Student: The target's only tryptophan lies in the site, among helices bearing both oily and charged side chains. The protein is a type II toxin-antitoxin death-on-curing family toxin from a Candidatus Aenigmatarchaeota archaeon.

Target sequence: MKIEYPSVDDIINANKKAVELLRATKAEKHEILAPKYKIEEIIEKAKGCEGSIKKKAAFLLVEINRKHLFASANKRTSFLVSADFLLANEGKIPLKRKEDVKFLIEIREGKRDLEEVIRWLDG

Starting minibinder, 64 residues: MELELSEEEEFEAMVMFFEKVNDDVKKELERNGSVDPSTRFRLFEEAVDRVRRELEELLRRRRR

Folding the sequences together gives this model.
Amino acid sequence: MKIEYPSVDDIINANKKAVELLRATKAEKHEILAPKYKIEEIIEKAKGCEGSIKKKAAFLLVEINRKHLFASANKRTSFLVSADFLLANEGKIPLKRKEDVKFLIEIREGKRDLEEVIRWLDG
Amino acid sequence: MELELSEEEEFEAMVMFFEKVNDDVKKELERNGSVDPSTRFRLFEEAVDRVRRELEELLRRRRR
Repeated sequence: MKIEYPSVDDIINANKKAVELLRATKAEKHEILAPKYKIEEIIEKAKGCEGSIKKKAAFLLVEINRKHLFASANKRTSFLVSADFLLANEGKIPLKRKEDVKFLIEIREGKRDLEEVIRWLDG
Repeated sequence: MELELSEEEEFEAMVMFFEKVNDDVKKELERNGSVDPSTRFRLFEEAVDRVRRELEELLRRRRR
């Protein structure tokens, strides 16, 4: 099985897109705060993680959501990267609505475990 | 009169972005059987531009 993983540049570009998407409404900057090796570690851990595509997607989402890799848009970036991973490897994106943003906030607050995130990405 | 989007509205913009990308990827898969990385990148850039322009239009209408 050949799984398509994001590169460091893919994750950085996802943050750029997350900032650009809301440029009309927010004064945010695309700025990397973490050293690149921290982003590399997240990718390598996803590769080493045994389990389903959904589990790997959930891992990427949680790690990017919580690690404060960027000056802005860390929640948005986490969703973009995980959704793109699912698109690349399963051919579909999670069906979410605006109200589902509360779940992303709860992940940041440490209120959700990985299995909950897997189910959230499945539905 | 500068209205900020709520967190829910910000997330909705991201969902709209992915819906546009998903539709375009499905079309490419139907045509070519696969979507290479450069095509996926282009579809993402186009979707970002489209959603950003829609938000700019919305904000212009709110500012009156």

How do they meet?

Tutor: Every structure and outcome here is computed, and nothing is measured. The binder's first helix lies against target Phe79, Leu80 and the stretch around Lys98. Its second passes target Lys17, Leu21 and Asp84. Each trial makes replacements in the best design so far, the parent.

Student: Is binding better after F11W+R52D, or not?

Tutor: Not better; it's predicted to be about unchanged, so the parent stays. In the first helix, tryptophan occupies the same pocket as binder Phe11, lined by target Phe79, Leu104 and Trp120, and hydrogen-bonds to target Arg97's backbone. In the second, binder Asp52 forms a salt bridge with target Arg23. Together these bonds bring no clear gain.

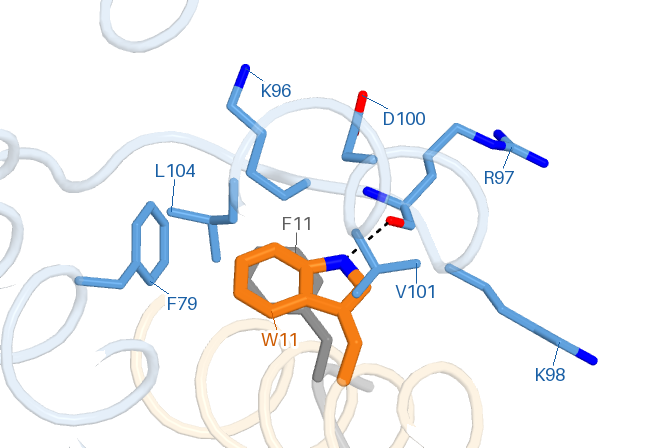
F11W near target Phe79, Arg97 and Leu104, with the old side chain gray, the new one orange and target residues blue. The close-ups each come from a single predicted structure, whose polar contacts are dashed; the text follows the consensus of the predictions, so the two can differ.

Student: Does the E2L+V51A variant hold onto the target as well as before?

Tutor: Yes, and far better in the prediction, so it becomes the parent. Binder position 2, in a loop, has no stable contact either way, while Ala51 in the second helix only grazes target Leu21, where valine packed. Binder Ala13 now meets that leucine, so shrinking position 51 may let the helices settle, but neither replacement is isolated.

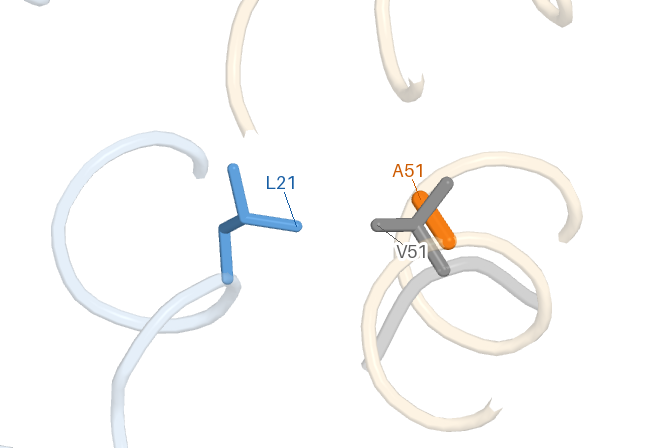
V51A beside target Leu21.

Student: After F18L+D24A, does binding go down?

Tutor: No, predicted binding goes up instead, and both are kept. In the first helix, binder Leu18 retains target Leu80 and Ala83, gives up Asp84, Leu87 and Ile93, and gains Phe79. Leucine may fit this oily patch better, though removing the charge at binder position 24, which has no lasting contact, could also matter.

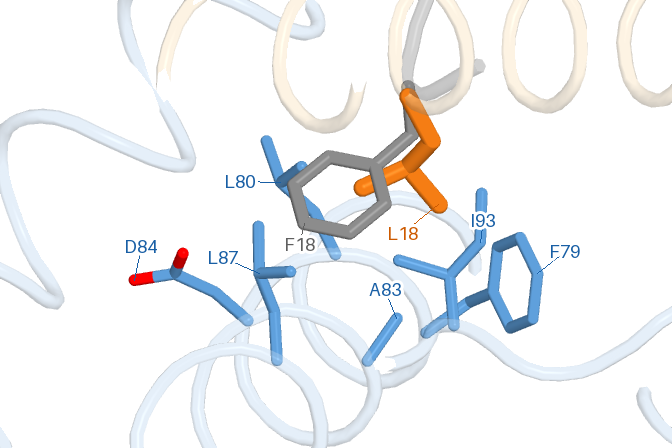
F18L among target Phe79, Leu80, Ala83 and Ile93.

Student: Any binding penalty from F11I+F41L?

Tutor: Yes, a large predicted penalty. Binder Ile11 reaches only target Val101, Leu104 and Ile105, losing Phe79, Trp120 and the Lys96 loop. In the second helix, binder Leu41 loses target Asn13 and merely brushes Lys17. A short, branched side chain probably cannot fill the ring's pocket, though both replacements may contribute.

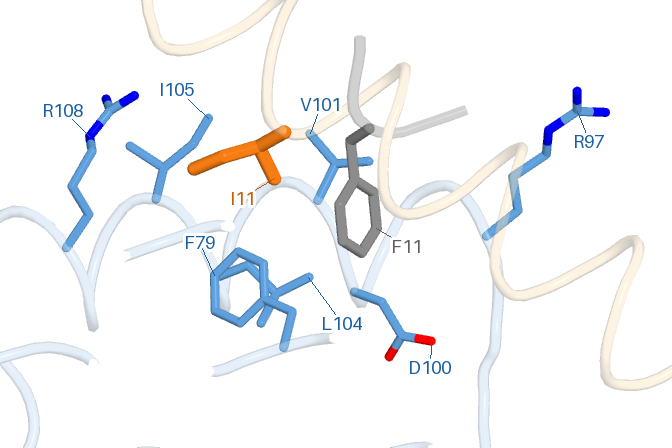
F11I with target Phe79, Val101, Leu104 and Ile105.

Student: Does L3V+R52P make the binder bind better?

Tutor: No, it's predicted to bind far worse. Binder loop position 3 skims target Thr25 either way. Binder Pro52 keeps target Arg23 but loses Glu20 and Leu21. Since aspartate was tolerated here in an earlier parent, I suspect proline, which lacks the backbone hydrogen a helix needs.

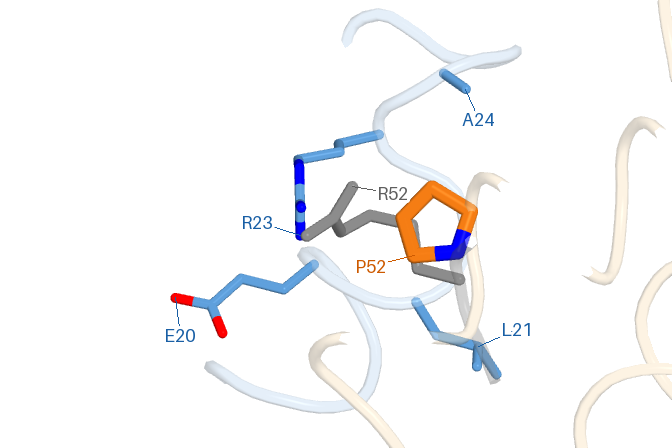
R52P near target Glu20, Leu21 and Arg23.

Student: Is binding better after E45D+V48F, or not?

Tutor: Better, yes, by prediction, and this becomes the parent. In the second helix, binder Asp45 keeps the salt bridge to target Lys17 and adds a hydrogen bond to Asn13. Binder Phe48 meets target Lys17, Glu20 and Leu21 as valine did, perhaps covering them more fully. Either change could account for the gain.

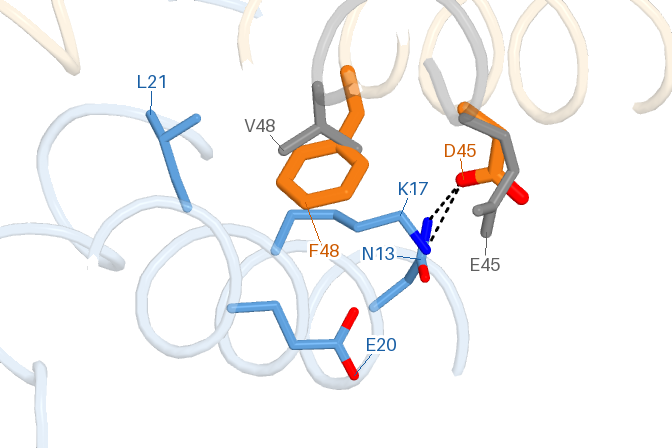
E45D+V48F with target Asn13, Lys17, Glu20 and Leu21.

Student: Does the M14V+A51V variant hold on as well as its parent?

Tutor: No, it's expected to hold less well. From the first helix, binder Met14 spans target Ala18, Leu21 and Leu22 on one side and Arg76, Phe79 and Leu80 on the other. Valine reaches only the latter group. Lost reach is a plausible cause, but restoring binder Val51 may also cost something, although it hardly touches target Leu21.

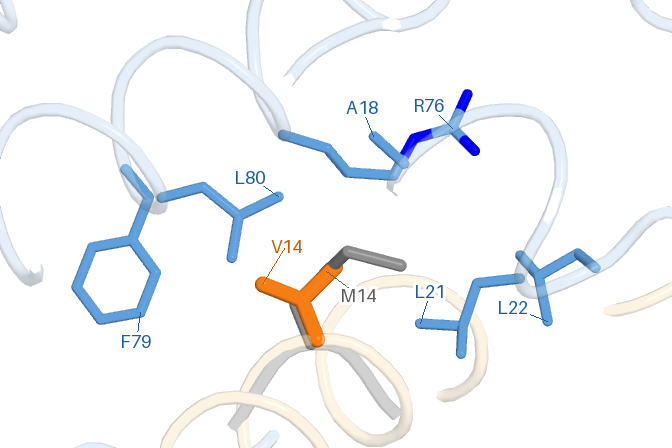
M14V among target Ala18, Leu21, Leu22, Arg76 and Phe79.

Student: After E12D+N22A, does binding drop?

Tutor: No, it stays about level in the model, and the parent stands. Both sit in the first helix. Binder Asp12 still meets target Lys98. Binder Ala22 keeps target Leu87 but loses Ile93, which binder Leu18 picks up, possibly compensating.

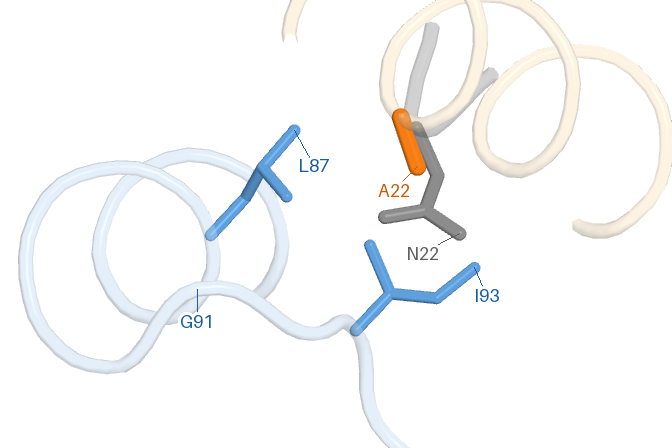
N22A near target Leu87, Gly91 and Ile93.

Student: Any penalty from E19Q+F48Y?

Tutor: None predicted, and no bonus either. Binder position 19, in the first helix, only grazes target Ile93 either way. Binder Tyr48 preserves the ring's contacts and adds a hydrogen bond to target Glu20's backbone, which may simply replace a bond to water.

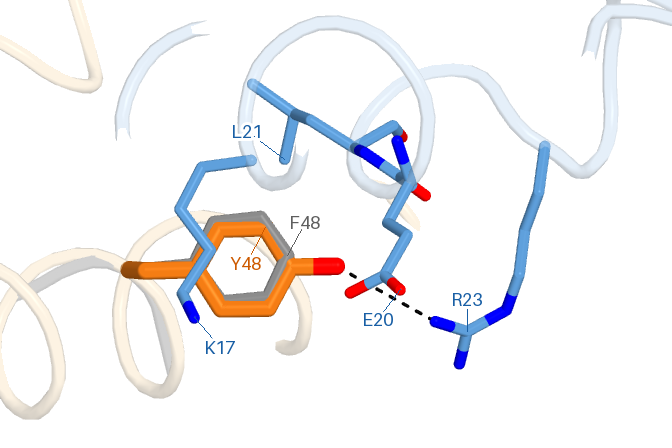
F48Y with target Lys17, Glu20 and Leu21.

Student: Does L3V+E12D improve binding?

Tutor: No, computed binding stays about the same. Binder Val3, like leucine, scarcely reaches target Ala24 and Thr25, and the shorter acid still rests on target Lys98. This supports proline as the cause of the loss with L3V+R52P.

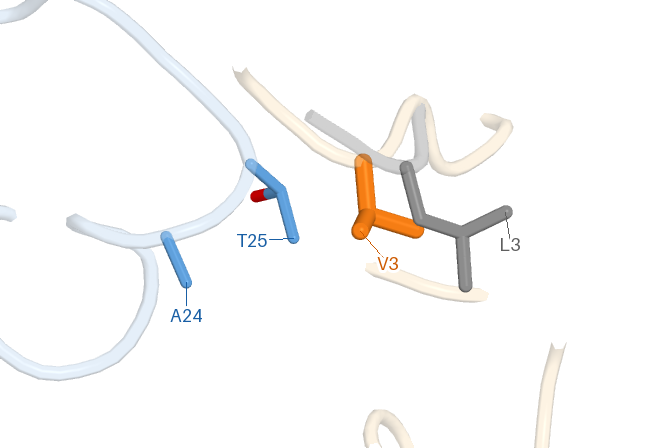
L3V beside target Ala24 and Thr25.

Student: Is binding better after L5F+N22A, or not?

Tutor: Not better; the prediction is essentially unchanged. In the binder's loop, Phe5 keeps target Thr25 and adds Leu22, while binder Ala22 again loses target Ile93. The effects could be small or could cancel.

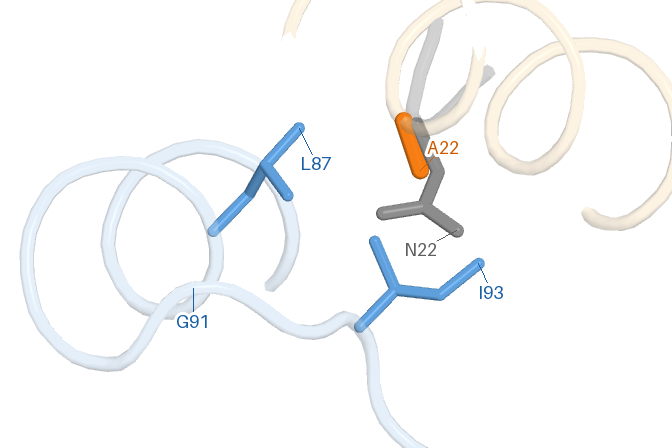
N22A with target Leu87 and Ile93.

Student: Does the L5F+E30A variant hold on as well as before?

Tutor: Yes, just as well in the model. Binder Phe5 again adds target Leu22, and binder position 30, in the first helix, makes no persistent contact before or after. With either partner replacement, the extra loop packing brings no evident benefit.

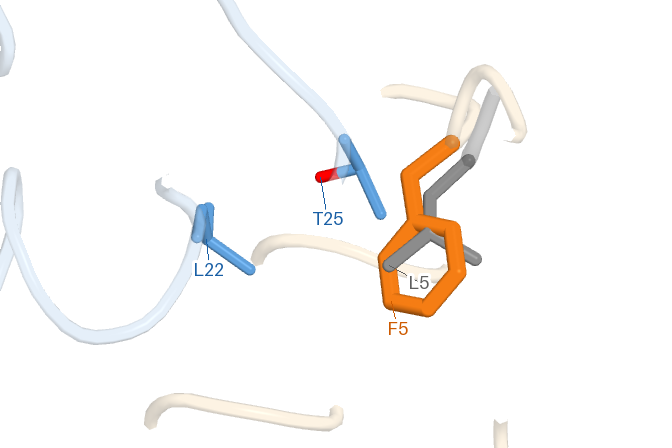
L5F beside target Leu22 and Thr25.

Student: After L5M+F48Y, does binding go down?

Tutor: No, predicted binding stays level. Binder Met5 rests on target Thr25 as leucine does. Binder Tyr48 keeps its packing and hydrogen-bonds to the backbone of target Glu20 and Leu21. Again the hydroxyl seems tolerated but unnecessary.

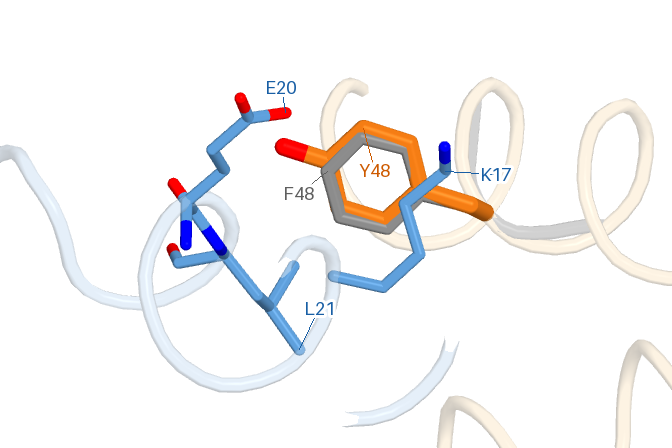
F48Y against target Lys17, Glu20 and Leu21.

Student: Any binding penalty from L2M+E7Q?

Tutor: None, and no predicted bonus. Binder Leu2 touches target Ala24 in this parent, and methionine lets go. Binder position 7, early in the first helix, only brushes target Lys75, Val101 and Ile105, charged or not. Both positions look peripheral.

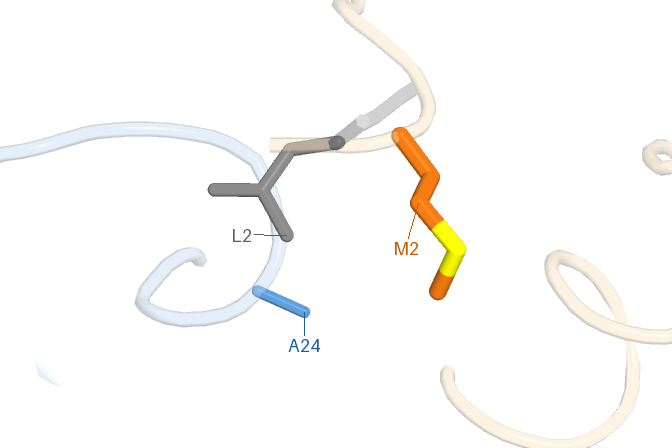
L2M near target Ala24.

Student: Does L55N+L59F make it bind better?

Tutor: No, modelled binding is far worse. Late in the second helix, binder Leu55 packs against target Leu21, whereas asparagine hydrogen-bonds to that residue's backbone. Binder position 59 keeps target Thr25. Trading oily contact for a polar residue less suited to helices probably hurts, though the bulkier Phe59 may share responsibility.

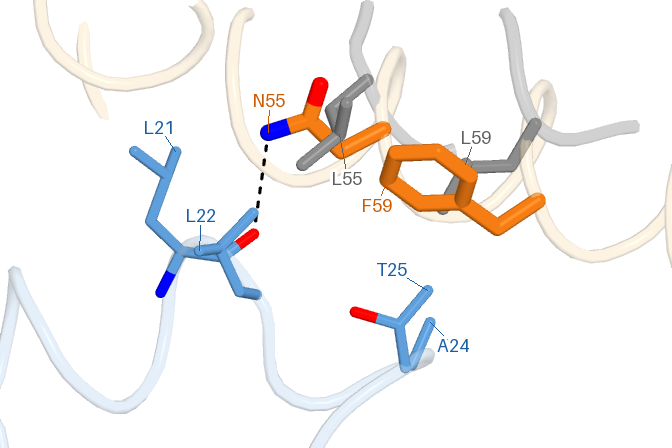
L55N+L59F with target Leu21, Leu22, Ala24 and Thr25.

Student: Is binding better after L2F+N22Q, or not?

Tutor: Not better; it's computed to be much the same. Binder position 2 shifts from target Ala24 to Thr25. Binder Gln22 keeps target Leu87 and Ile93 and hydrogen-bonds to the latter's backbone. As alanine also passes here, this edge seems permissive.

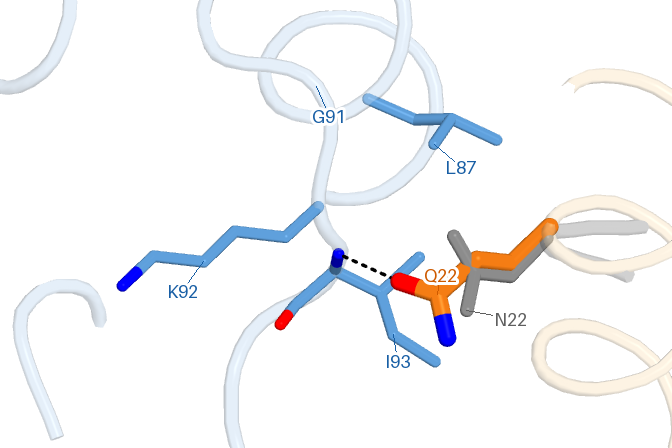
N22Q near target Leu87, Gly91, Lys92 and Ile93.

Student: Does the A13M+F48Q variant hold on as well as the parent?

Tutor: No, its predicted hold is weaker. In the first helix, binder Met13 packs against target Leu22, which alanine only grazes. Binder Gln48 keeps target Lys17 and bonds to its backbone, but loses Glu20 and Leu21. Since tyrosine is tolerated, losing the ring is the likelier cause, though methionine isn't cleared.

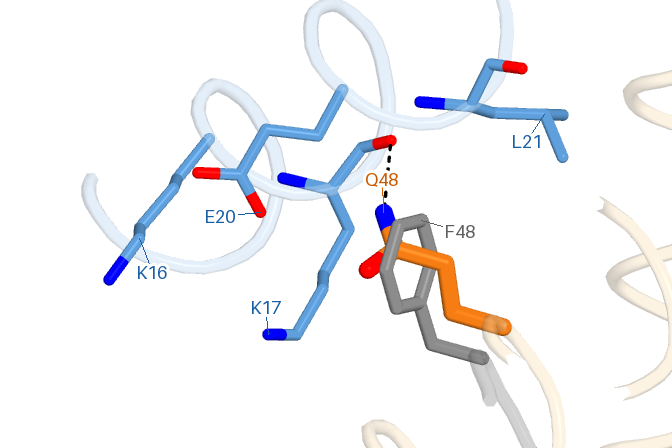
F48Q with target Lys17, Glu20 and Leu21.

Student: After E7L+A13V, does binding fall?

Tutor: No, it's expected to stay level. Binder Leu7 remains at the fringe of target Val101 and Ile105. Binder Val13 packs against target Leu21 and Leu22 more than alanine does, and the contacts don't explain why that earns nothing.

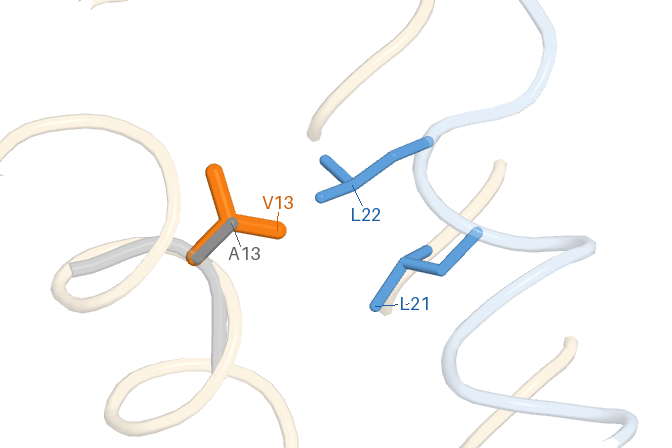
A13V beside target Leu21 and Leu22.

Student: Any penalty from F11L+F44T?

Tutor: Yes, a large one in the prediction. Binder Leu11 keeps target Val101 and Leu104 but, like isoleucine, loses Phe79 and Trp120. In the second helix, binder Phe44 lies against target Ala14, Lys17 and Asp84, while threonine barely reaches Lys17. Both lost rings may matter.

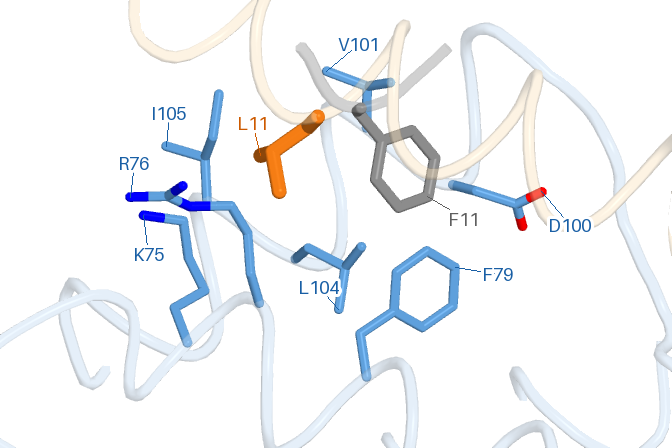
F11L with target Lys75, Phe79, Val101 and Leu104.

Student: Which design comes out best?

Tutor: The one carrying E2L+F18L+D24A+E45D+V48F+V51A. It is predicted to bind far better than the start, with a confidently modelled interface.

Its sequence: MLLELSEEEEFEAMVMFLEKVNDAVKKELERNGSVDPSTRFRLFDEAFDRARRELEELLRRRRR

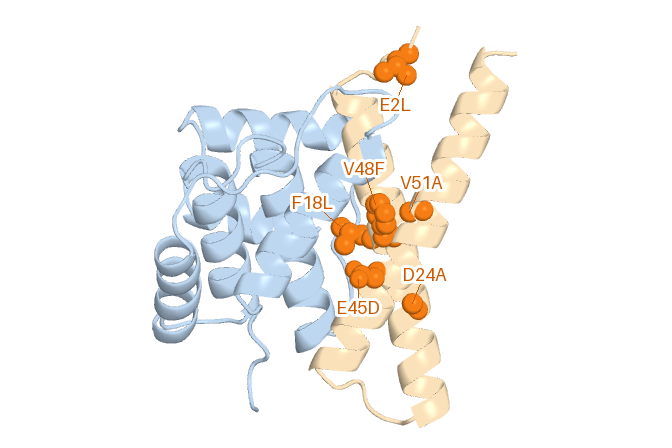
The final complex, with the target pale blue, the binder pale orange and side chains that differ from the start as orange spheres.

Student: So what does this target want from a binder?

Tutor: The predictions favor well-fitted hydrophobic side chains on both binder helices. On the first, that means an aromatic ring at 11 for the pocket by target Phe79 and Trp120, a long methionine at 14 spanning target Leu21 and Phe79, and leucine at 18. On the second, they favor rings at 44 and 48 along target Lys17, aspartate at 45 pairing with its charge, and a small residue at 51 with leucine at 55 near target Leu21. Because replacements come in pairs, these individual preferences are inferences.

They disfavor swapping those rings for smaller aliphatic or polar side chains, shortening binder Met14, making position 55 polar, or putting proline in the second helix. Extra loop packing and added hydrogen bonds to the target's backbone bring no clear predicted gain.